Tuning a helical minibinder against a VOC domain-containing protein

The site on this VOC domain-containing protein posed a problem of mixed chemistry. Much of it was loop, with acidic side chains and exposed backbone lying beside small hydrophobic patches. A binder had to accommodate the charged and polar groups while finding enough nonpolar surface to pack against.

Target sequence: MVKPIPDGYAELTAYLSVADTDEAIAFYSRAFGAKELSRYTAPDGTVPHAQIQIGNTIVMLSDESPATGLPGPKVLGGTPVTLYLFVEDVDATFARATQAGAEEKRPVQVHFFGDRTGQVIDPFGHRWTIASRVEEVSPAEFRRRADAYLRGKS

Starting binder sequence: ESPFVRKFRRQMEDVVAAAQRSSSFEKARRLMEVMVDQRRRKLRRASPEDRELIRAIHRRYGAQFLPAAARAARASGASSSELREVTRRVRSS

Predicted starting complex, target first:
């Protein structure tokens, strides 16, 4: 009897369309320490499916196919999704990501909700917030700080 | 031909097909950027033999792409200078 939820997967998994999955695996390895779990290369050289491990999460990848499959963010002109990645050392990971070719979108800074975060756009157009938790903020304190922040922003 | 070149051919076919199915010049411009970027990526990694094949494939599918971009420009009211820039970018090798 097959298991409906396979071992090793979180129930929710991101599946990213990228310009070139081979290059994406190499980039995510350099930037985020990704480990390749699987890669299917079709006879025509395309990669319709691959899986990488980033930290405790599996991320799926495929070559974009604007006409017959899923386009990537650059074909779409953007993406509404931000991938939020917790790491041990946000400064080190952010530097590795930009050195690997990601574009800095927002520099690393501490936010009122207790995370030190920076944001990048990867070479394939996907957006990542890289974060380290530096302060535990209770729900009540979060509400107070969020309210104050929004009043100050007008 | 190698799997490396075969993949590039499939990528160019897909981009051209996507452009042919769209009347949006903004989408045609984005597809042109993808086409040029894929060529650059492939040429950086290609063997000497594969480089000439990559260039030939790009020229062939570029020639098929440009009429689609021109139709999209007319449908969208894009300027002739915008279309000329797309044409220049596609024809650059």
């Amino acid at each position: 009897m097959v298991k409906p939820i396979p071992d090793g997967y979180a129930e929710l998994t991101a599946y990213l369309s990228v310009a070139d999955t081979d290059e994406a695996i190499a980039f995510y390895s350099r930037a985020f320490g990704a480990k390749e779990l699987s890669r299917y290369t079709a006879p025509d050289g395309t990669v319709p499916h691959a899986q990488i491990q980033i930290g405790n999460t599996i991320v799926m990848l495929s070559d974009e196919s604007p006409a017959t499959g899923l386009p990537g963010p650059k074909v779409l002109g953007g993406t509404p999704v931000t991938l939020y990645l917790f790491v041990e050392d946000v400064d080190a990971t952010f530097a590795r990501a930009t050195q690997a070719g990601a574009e800095e979108k927002r520099p690393v800074q501490v936010h009122f909700f207790g995370d030190r975060t920076g944001q990048v756009i990867d070479p394939f157009g996907h957006r990542w917030t890289i974060a380290s938790r530096v302060e535990e903020v209770s729900p009540a304190e979060f509400r107070r700080r969020a309210d104050a922040y929004l009043r100050g922003k007008s | 031909e190698s799997p490396f070149v075969r993949k590039f051919r499939r990528q160019m076919e897909d981009v051209v097909a996507a452009a042919q199915r769209s009347s949006s010049f903004e989408k045609a411009r984005r597809l042109m950027e993808v086409m040029v970027d894929q060529r650059r990526r492939k040429l950086r990694r290609a063997s000497p033999e594969d480089r000439e094949l990559i260039r030939a494939i790009h020229r062939r599918y570029g020639a098929q792409f440009l009429p689609a971009a021109a139709r999209a420009a007319r449908a969208s009211g894009a300027s002739s200078s915008e279309l000329r820039e797309v044409t220049r970018r596609v024809r650059s090798s």

The 93-residue minibinder met this surface with its first and second helices. Each design added one mutation to the template, meaning the best design up to that point. All structures and binding changes described here were computed, and none was observed experimentally.

1. A17M lengthened an alanine on binder helix 1 that only grazed the target's Ala67. The mutation was predicted to make binding stronger, and this design became the template. The methionine packed against Ala67, while binder Asp14 traded its hydrogen bond to target Ser65 for one to the backbone of target Thr68. The longer, flexible side chain probably covered loop surface that alanine could hardly reach.

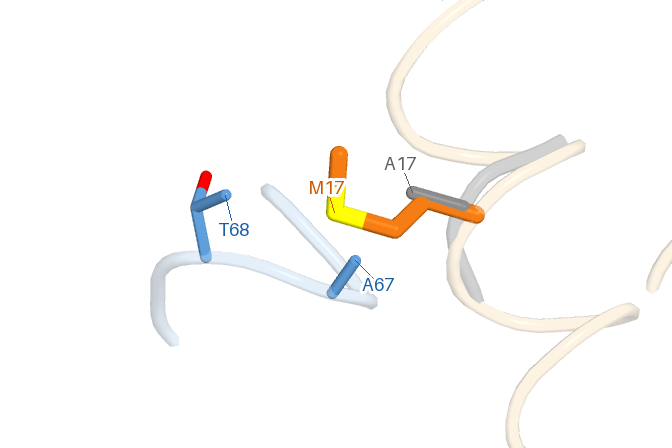
The A17M site with target Ala67 and Thr68, showing the old side chain in gray, the new one in orange and target residues in blue. Only one of the repeated predictions is pictured each time, with dashes for its possible hydrogen bonds; a bond that most other predictions lack is treated as absent in the text.

2. R10K replaced a helix 1 arginine that packed against target Thr46 and hydrogen-bonded to target Thr68. With it in the template, predicted binding was essentially unchanged, so the arginine stayed. Lysine preserved the Thr46 contact but lost the hydrogen bond, which suggested that this bond contributed little as long as the packing and positive charge remained.

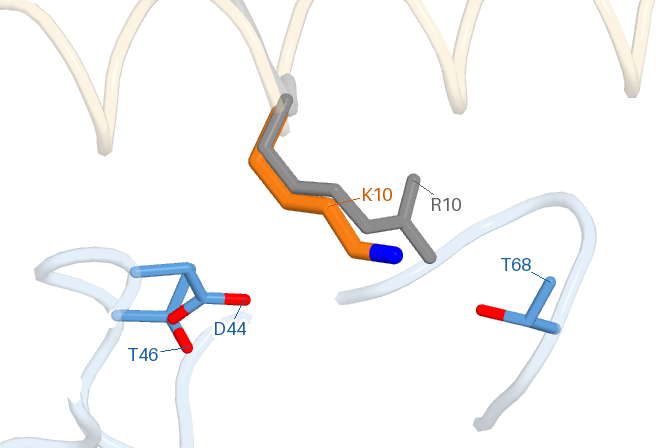
The R10K site with target Asp44, Thr46 and Thr68.

3. R41E reversed a charge on binder helix 2. The arginine had formed a salt bridge with target Glu23, packed against that residue and Phe124, and hydrogen-bonded to the Pro123 backbone, while lying near the target's positively charged Lys74. The variant was modelled as neither a stronger nor a weaker binder and was set aside. Glutamate still touched Glu23, now as a like charge. Binder Gln38 picked up contacts with target Ala19 and Glu23, and binder Asp14 shifted from target Pro66 and Thr68 back to Ser65. These adjustments, along with relief of the repulsion from Lys74, may have offset the losses.

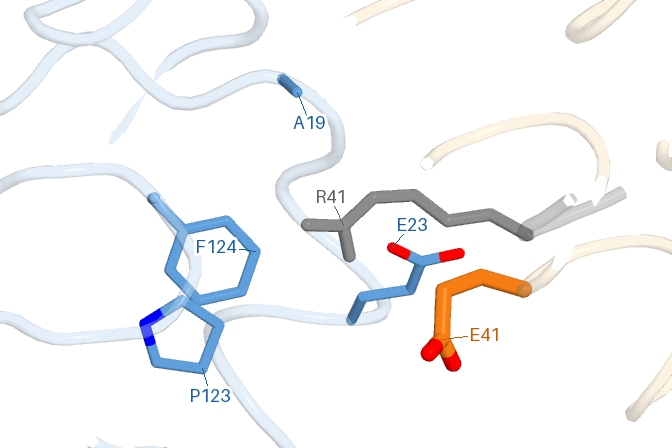
The R41E site with target Ala19, Glu23, Pro123 and Phe124.

4. K7E reversed a charge on helix 1, where the lysine formed salt bridges with target Asp20 and Asp63, packed against Gly45 and Thr46, and shared a backbone-to-backbone hydrogen bond with Asp44. The mutation severely impaired predicted binding and was dropped. No reliable bound arrangement emerged, so there were no new contacts to inspect. Most likely, placing a carboxylate among the target's aspartates turned an anchoring attraction into repulsion.

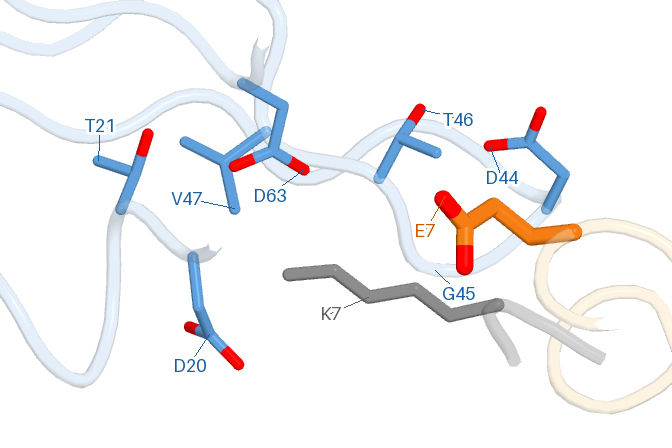
The K7E site with target Asp20, Thr21, Asp44, Gly45, Thr46, Val47 and Asp63.

5. V15Y put an aromatic ring on helix 1 in place of a valine that had no consistent contact with the target. The prediction was a gain in binding, and the mutation joined A17M in the template. Tyrosine packed against target Glu64 and Pro66 and hydrogen-bonded to Glu64. Binder Asp14 also returned to target Ser65, giving up Pro66 and Thr68. Tyrosine appeared well suited to this mixed surface, with a ring to lie against proline and a hydroxyl for the neighboring acid.

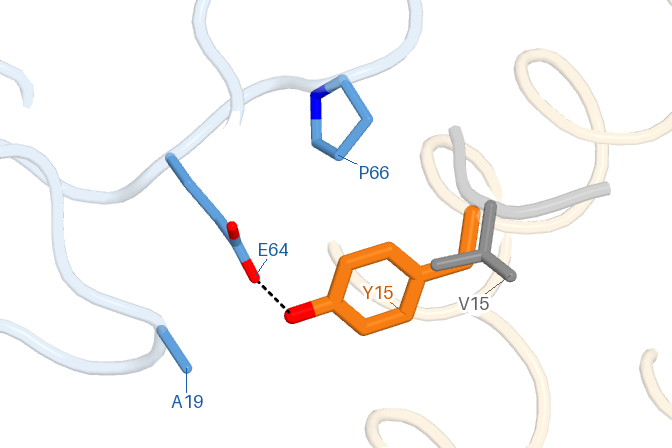
The V15Y site with target Ala19, Glu64 and Pro66.

6. R6Y changed an arginine near the start of helix 1 that hydrogen-bonded to the backbone of target Pro43 and packed against Asp44. It made binding weaker in the prediction and was not kept. Tyrosine still touched Asp44, but the hydrogen bond disappeared, as did the packing of binder Arg10 against target Thr46. The rigid ring may have fitted poorly beside this loop and disturbed the neighboring contact.

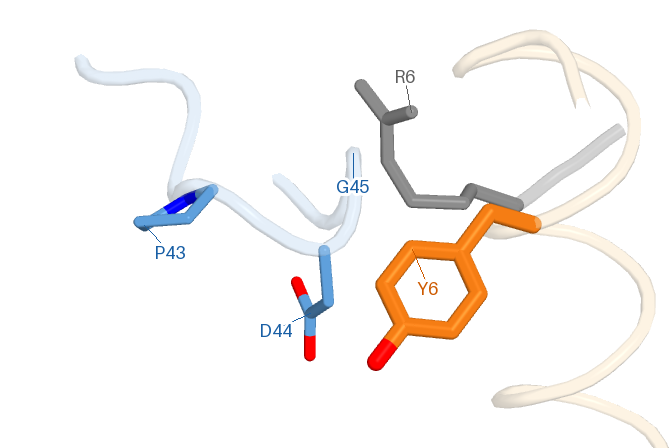
The R6Y site with target Pro43, Asp44 and Gly45.

7. R6S cut the same arginine, with its contacts to target Pro43 and Asp44, down to a small polar residue. Computed binding stayed about the same, and the template kept arginine. Serine touched Asp44 and, like tyrosine, lacked the Pro43 hydrogen bond, but it cost no contacts elsewhere. The tyrosine's penalty therefore seemed to come from its shape or bulk, since serine gave up the same charge and hydrogen bond without apparent harm.

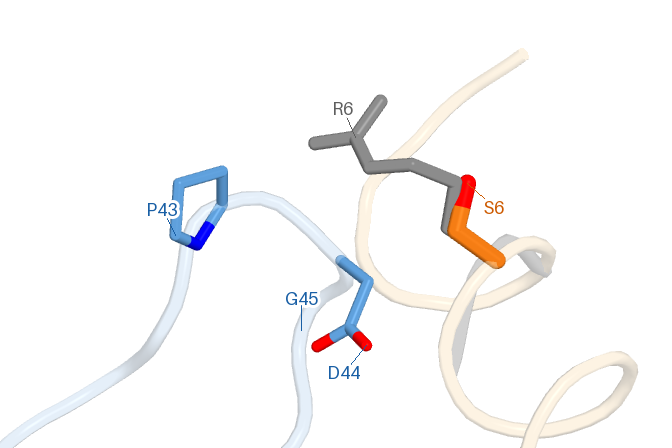
The R6S site with target Pro43, Asp44 and Gly45.

8. R30S shortened a helix 2 arginine that lay across target Val75, Leu76 and Gly77, at the end of a short helix. The variant was predicted to be a weaker binder than the template and was discarded. Serine reached only Val75. Arginine has a long aliphatic stem as well as a charge, and the loss of its packing against Leu76 and Gly77 was a plausible cause.

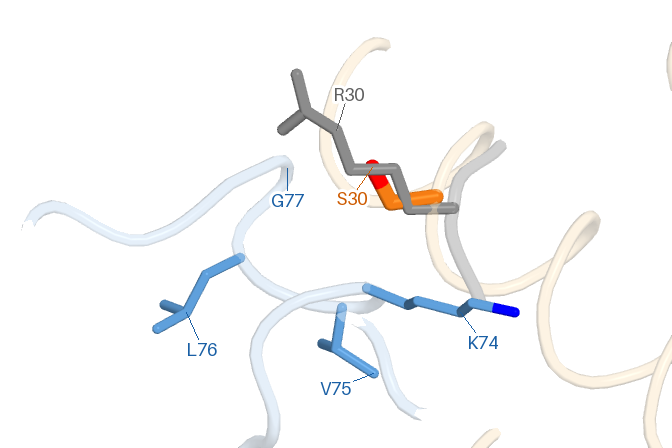
The R30S site with target Lys74, Val75, Leu76 and Gly77.

9. Q38R added a positive charge to helix 2, replacing a glutamine that packed against target Ala19. It had no appreciable effect on modelled binding and was not adopted. The new arginine formed salt bridges with target Asp20 and Glu23, but binder Arg41 lost its own bridge to Glu23. The arginines may have been competing for the same acid, leaving little net benefit.

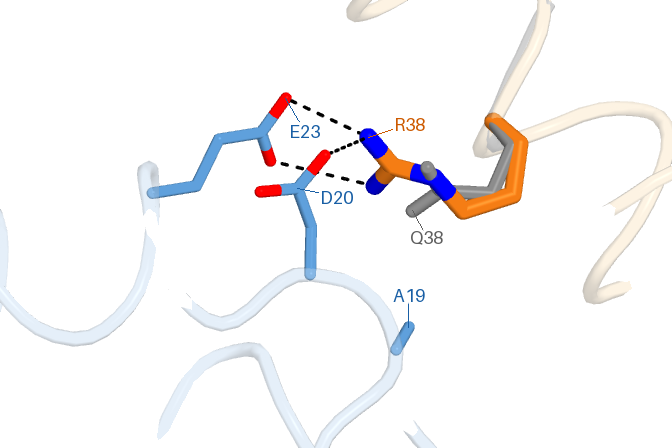
The Q38R site with target Ala19, Asp20 and Glu23.

10. R30M offered a long, uncharged side chain in place of the arginine spanning target Val75, Leu76 and Gly77. The predicted result was a loss of binding, so arginine was retained. Like serine, methionine contacted only Val75, and binder Met17 also lost its packing against target Ala67. A flexible hydrophobic chain was apparently not enough. Both replacements pointed to a need for arginine's full reach or its polar tip.

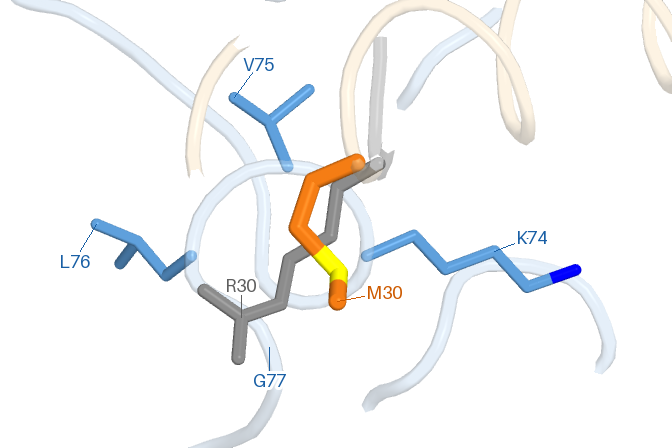
The R30M site with target Lys74, Val75, Leu76 and Gly77.

11. Q11M removed a helix 1 glutamine that hydrogen-bonded to the backbone of target Ala19. The mutation was computed to make binding stronger and was carried forward with A17M and V15Y. Methionine only brushed Ala19, so the contacts did not explain the gain. One possibility was that a nonpolar side chain cost less to shield from water here than an amide did.

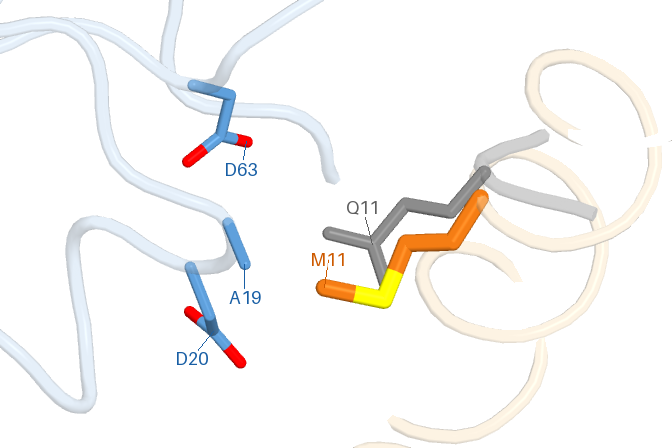
The Q11M site with target Ala19, Asp20 and Asp63.

12. V34Q introduced a longer, polar residue on helix 2, where valine made only glancing contact with target Ala19, Glu64, Lys74 and Val75. Predicted binding was much as before, and the template was left alone. Glutamine hydrogen-bonded to Glu64 and packed against Lys74. These contacts may have done no more than repay the cost of taking the amide out of water.

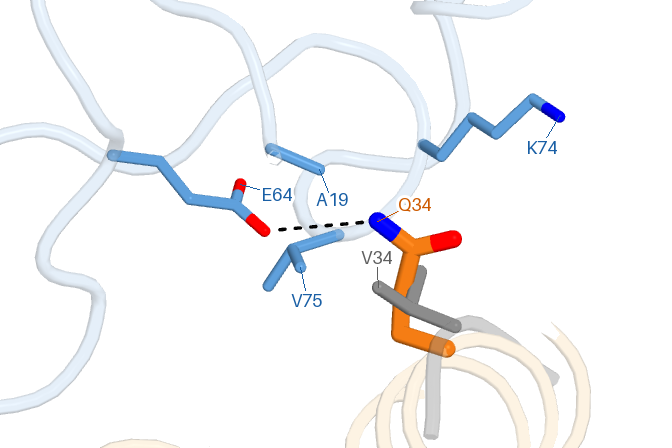
The V34Q site with target Ala19, Glu64, Lys74 and Val75.

13. R41I put a branched hydrophobic residue in place of the helix 2 arginine, which in this template packed against target Glu23 and formed a salt bridge with it. The variant was expected to bind neither better nor worse and was not taken further. Isoleucine kept the packing without the ion pair. Together with the glutamate result, this suggested that the salt bridge was dispensable.

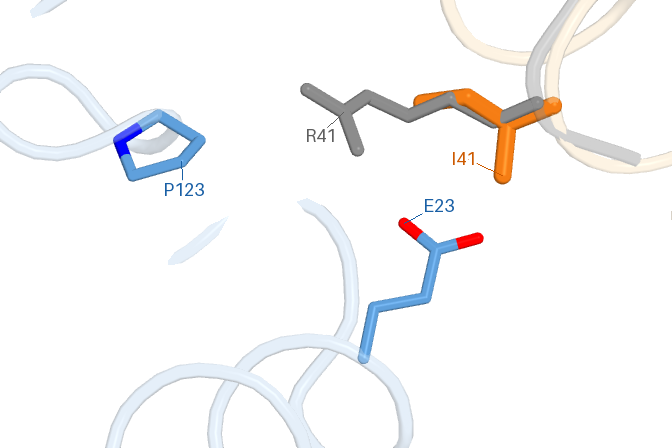
The R41I site with target Glu23 and Pro123.

14. Q38F placed an aromatic ring where the helix 2 glutamine rested on target Ala19. It left modelled binding essentially unaffected, and glutamine remained. Phenylalanine packed against target Asp20 instead. Binder Met11 gained contact with target Asp63, while binder Leu31 lost contact with target Pro66. As with arginine at this position, the mutation seemed to redistribute contacts without improving the overall fit.

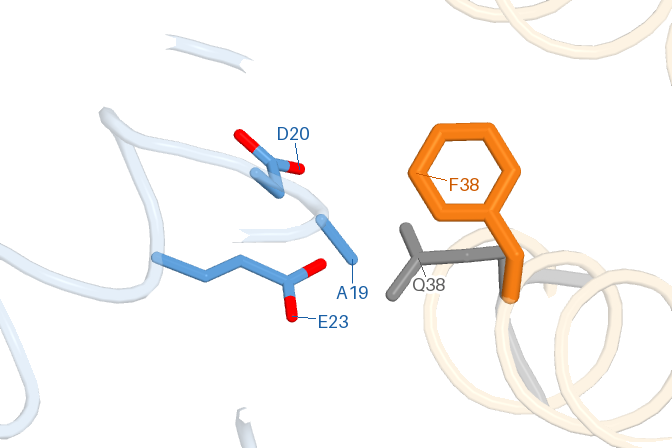
The Q38F site with target Ala19, Asp20 and Glu23.

15. K42R exchanged one basic residue for another on helix 2, where the lysine formed salt bridges with target Asp20 and Glu23. The prediction was no change in binding, and the lysine was kept. Arginine paired only with Asp20, and binder Arg45 gained a bridge to that same aspartate. This stretch of the binder seemed able to meet the acidic patch in several roughly equivalent ways.

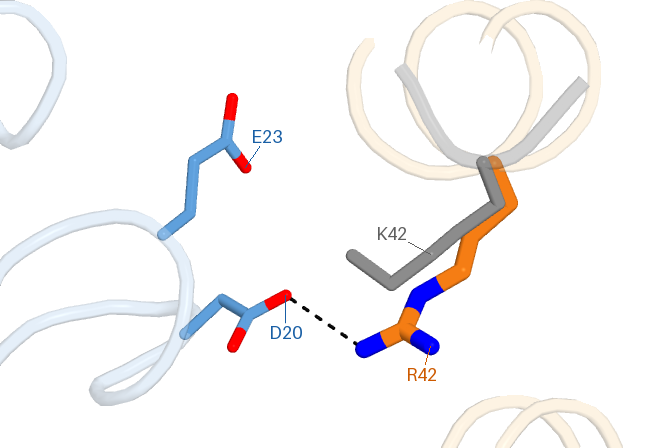
The K42R site with target Asp20 and Glu23.

16. Y15W enlarged the helix 1 tyrosine that hydrogen-bonded to target Glu64 and packed against Glu64 and Pro66. It made no real difference to computed binding, so tyrosine stayed. Tryptophan preserved the hydrogen bond and the proline contact, though not the packing against Glu64. Elsewhere, binder Gln38 gained a hydrogen bond to target Glu23 as binder Arg41 lost its salt bridge there. Either aromatic residue could apparently supply a ring and a hydrogen-bond donor.

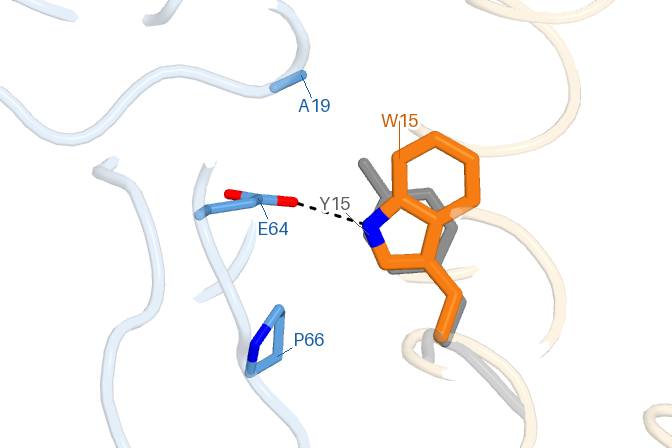
The Y15W site with target Ala19, Glu64 and Pro66.

17. R41K kept the positive charge of the helix 2 arginine that packed against and paired with target Glu23. With lysine in the template, predicted binding was about the same, and the mutation was not retained. Lysine made only slight contact with Glu23 and formed no salt bridge. Acidic, hydrophobic and basic replacements had all been tolerated, implying that this position contributed little.

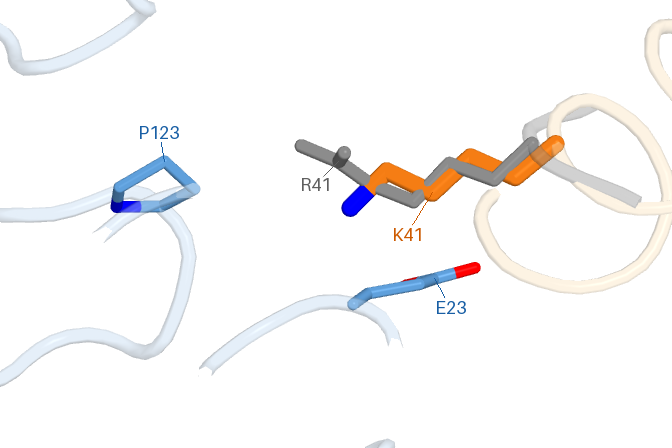
The R41K site with target Glu23 and Pro123.

The best design was number 11, which combined A17M, V15Y and Q11M, all on helix 1. It was predicted to bind far better than the starting binder, and its interface was modelled with confidence.

Final binder sequence: ESPFVRKFRRMMEDYVMAAQRSSSFEKARRLMEVMVDQRRRKLRRASPEDRELIRAIHRRYGAQFLPAAARAARASGASSSELREVTRRVRSS

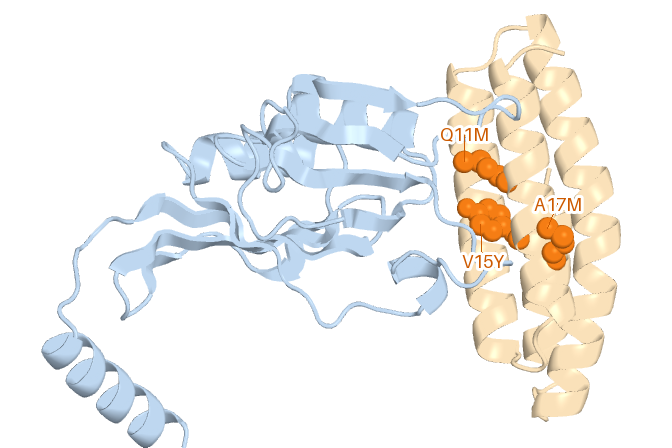
The whole final complex, with the target in pale blue, the binder in pale orange and the side chains that differ from the start as orange spheres.

The predictions favored a binder that paired a well-placed positive charge with broad coverage of the target's loops. Binder Lys7 appeared to be the anchor, forming salt bridges with target Asp20, Asp22 and Asp63 in the final model. Binder position 15 favored an aromatic hydrogen-bond donor, tyrosine or tryptophan, against target Glu64 and Pro66. Methionine was preferred at position 17, against target Ala67, and less explicably at position 11. Position 30 favored arginine, reaching across target Val75, Leu76 and Gly77. Binder Asp14, Ala18, Arg21 and Leu31 also lined the interface around target Ser65 to Ala67, but were never varied.

The changes the predictions argued against were an acid at binder position 7, serine or methionine at 30, and tyrosine at 6, where serine was tolerated. Positions 10, 34, 38, 41 and 42 accepted every replacement tried without benefit, and rearranging salt bridges to target Asp20 and Glu23 brought no computed gain. The modelled improvements all came from putting methionine or an aromatic residue on helix 1 while leaving Lys7 and Arg30 in place.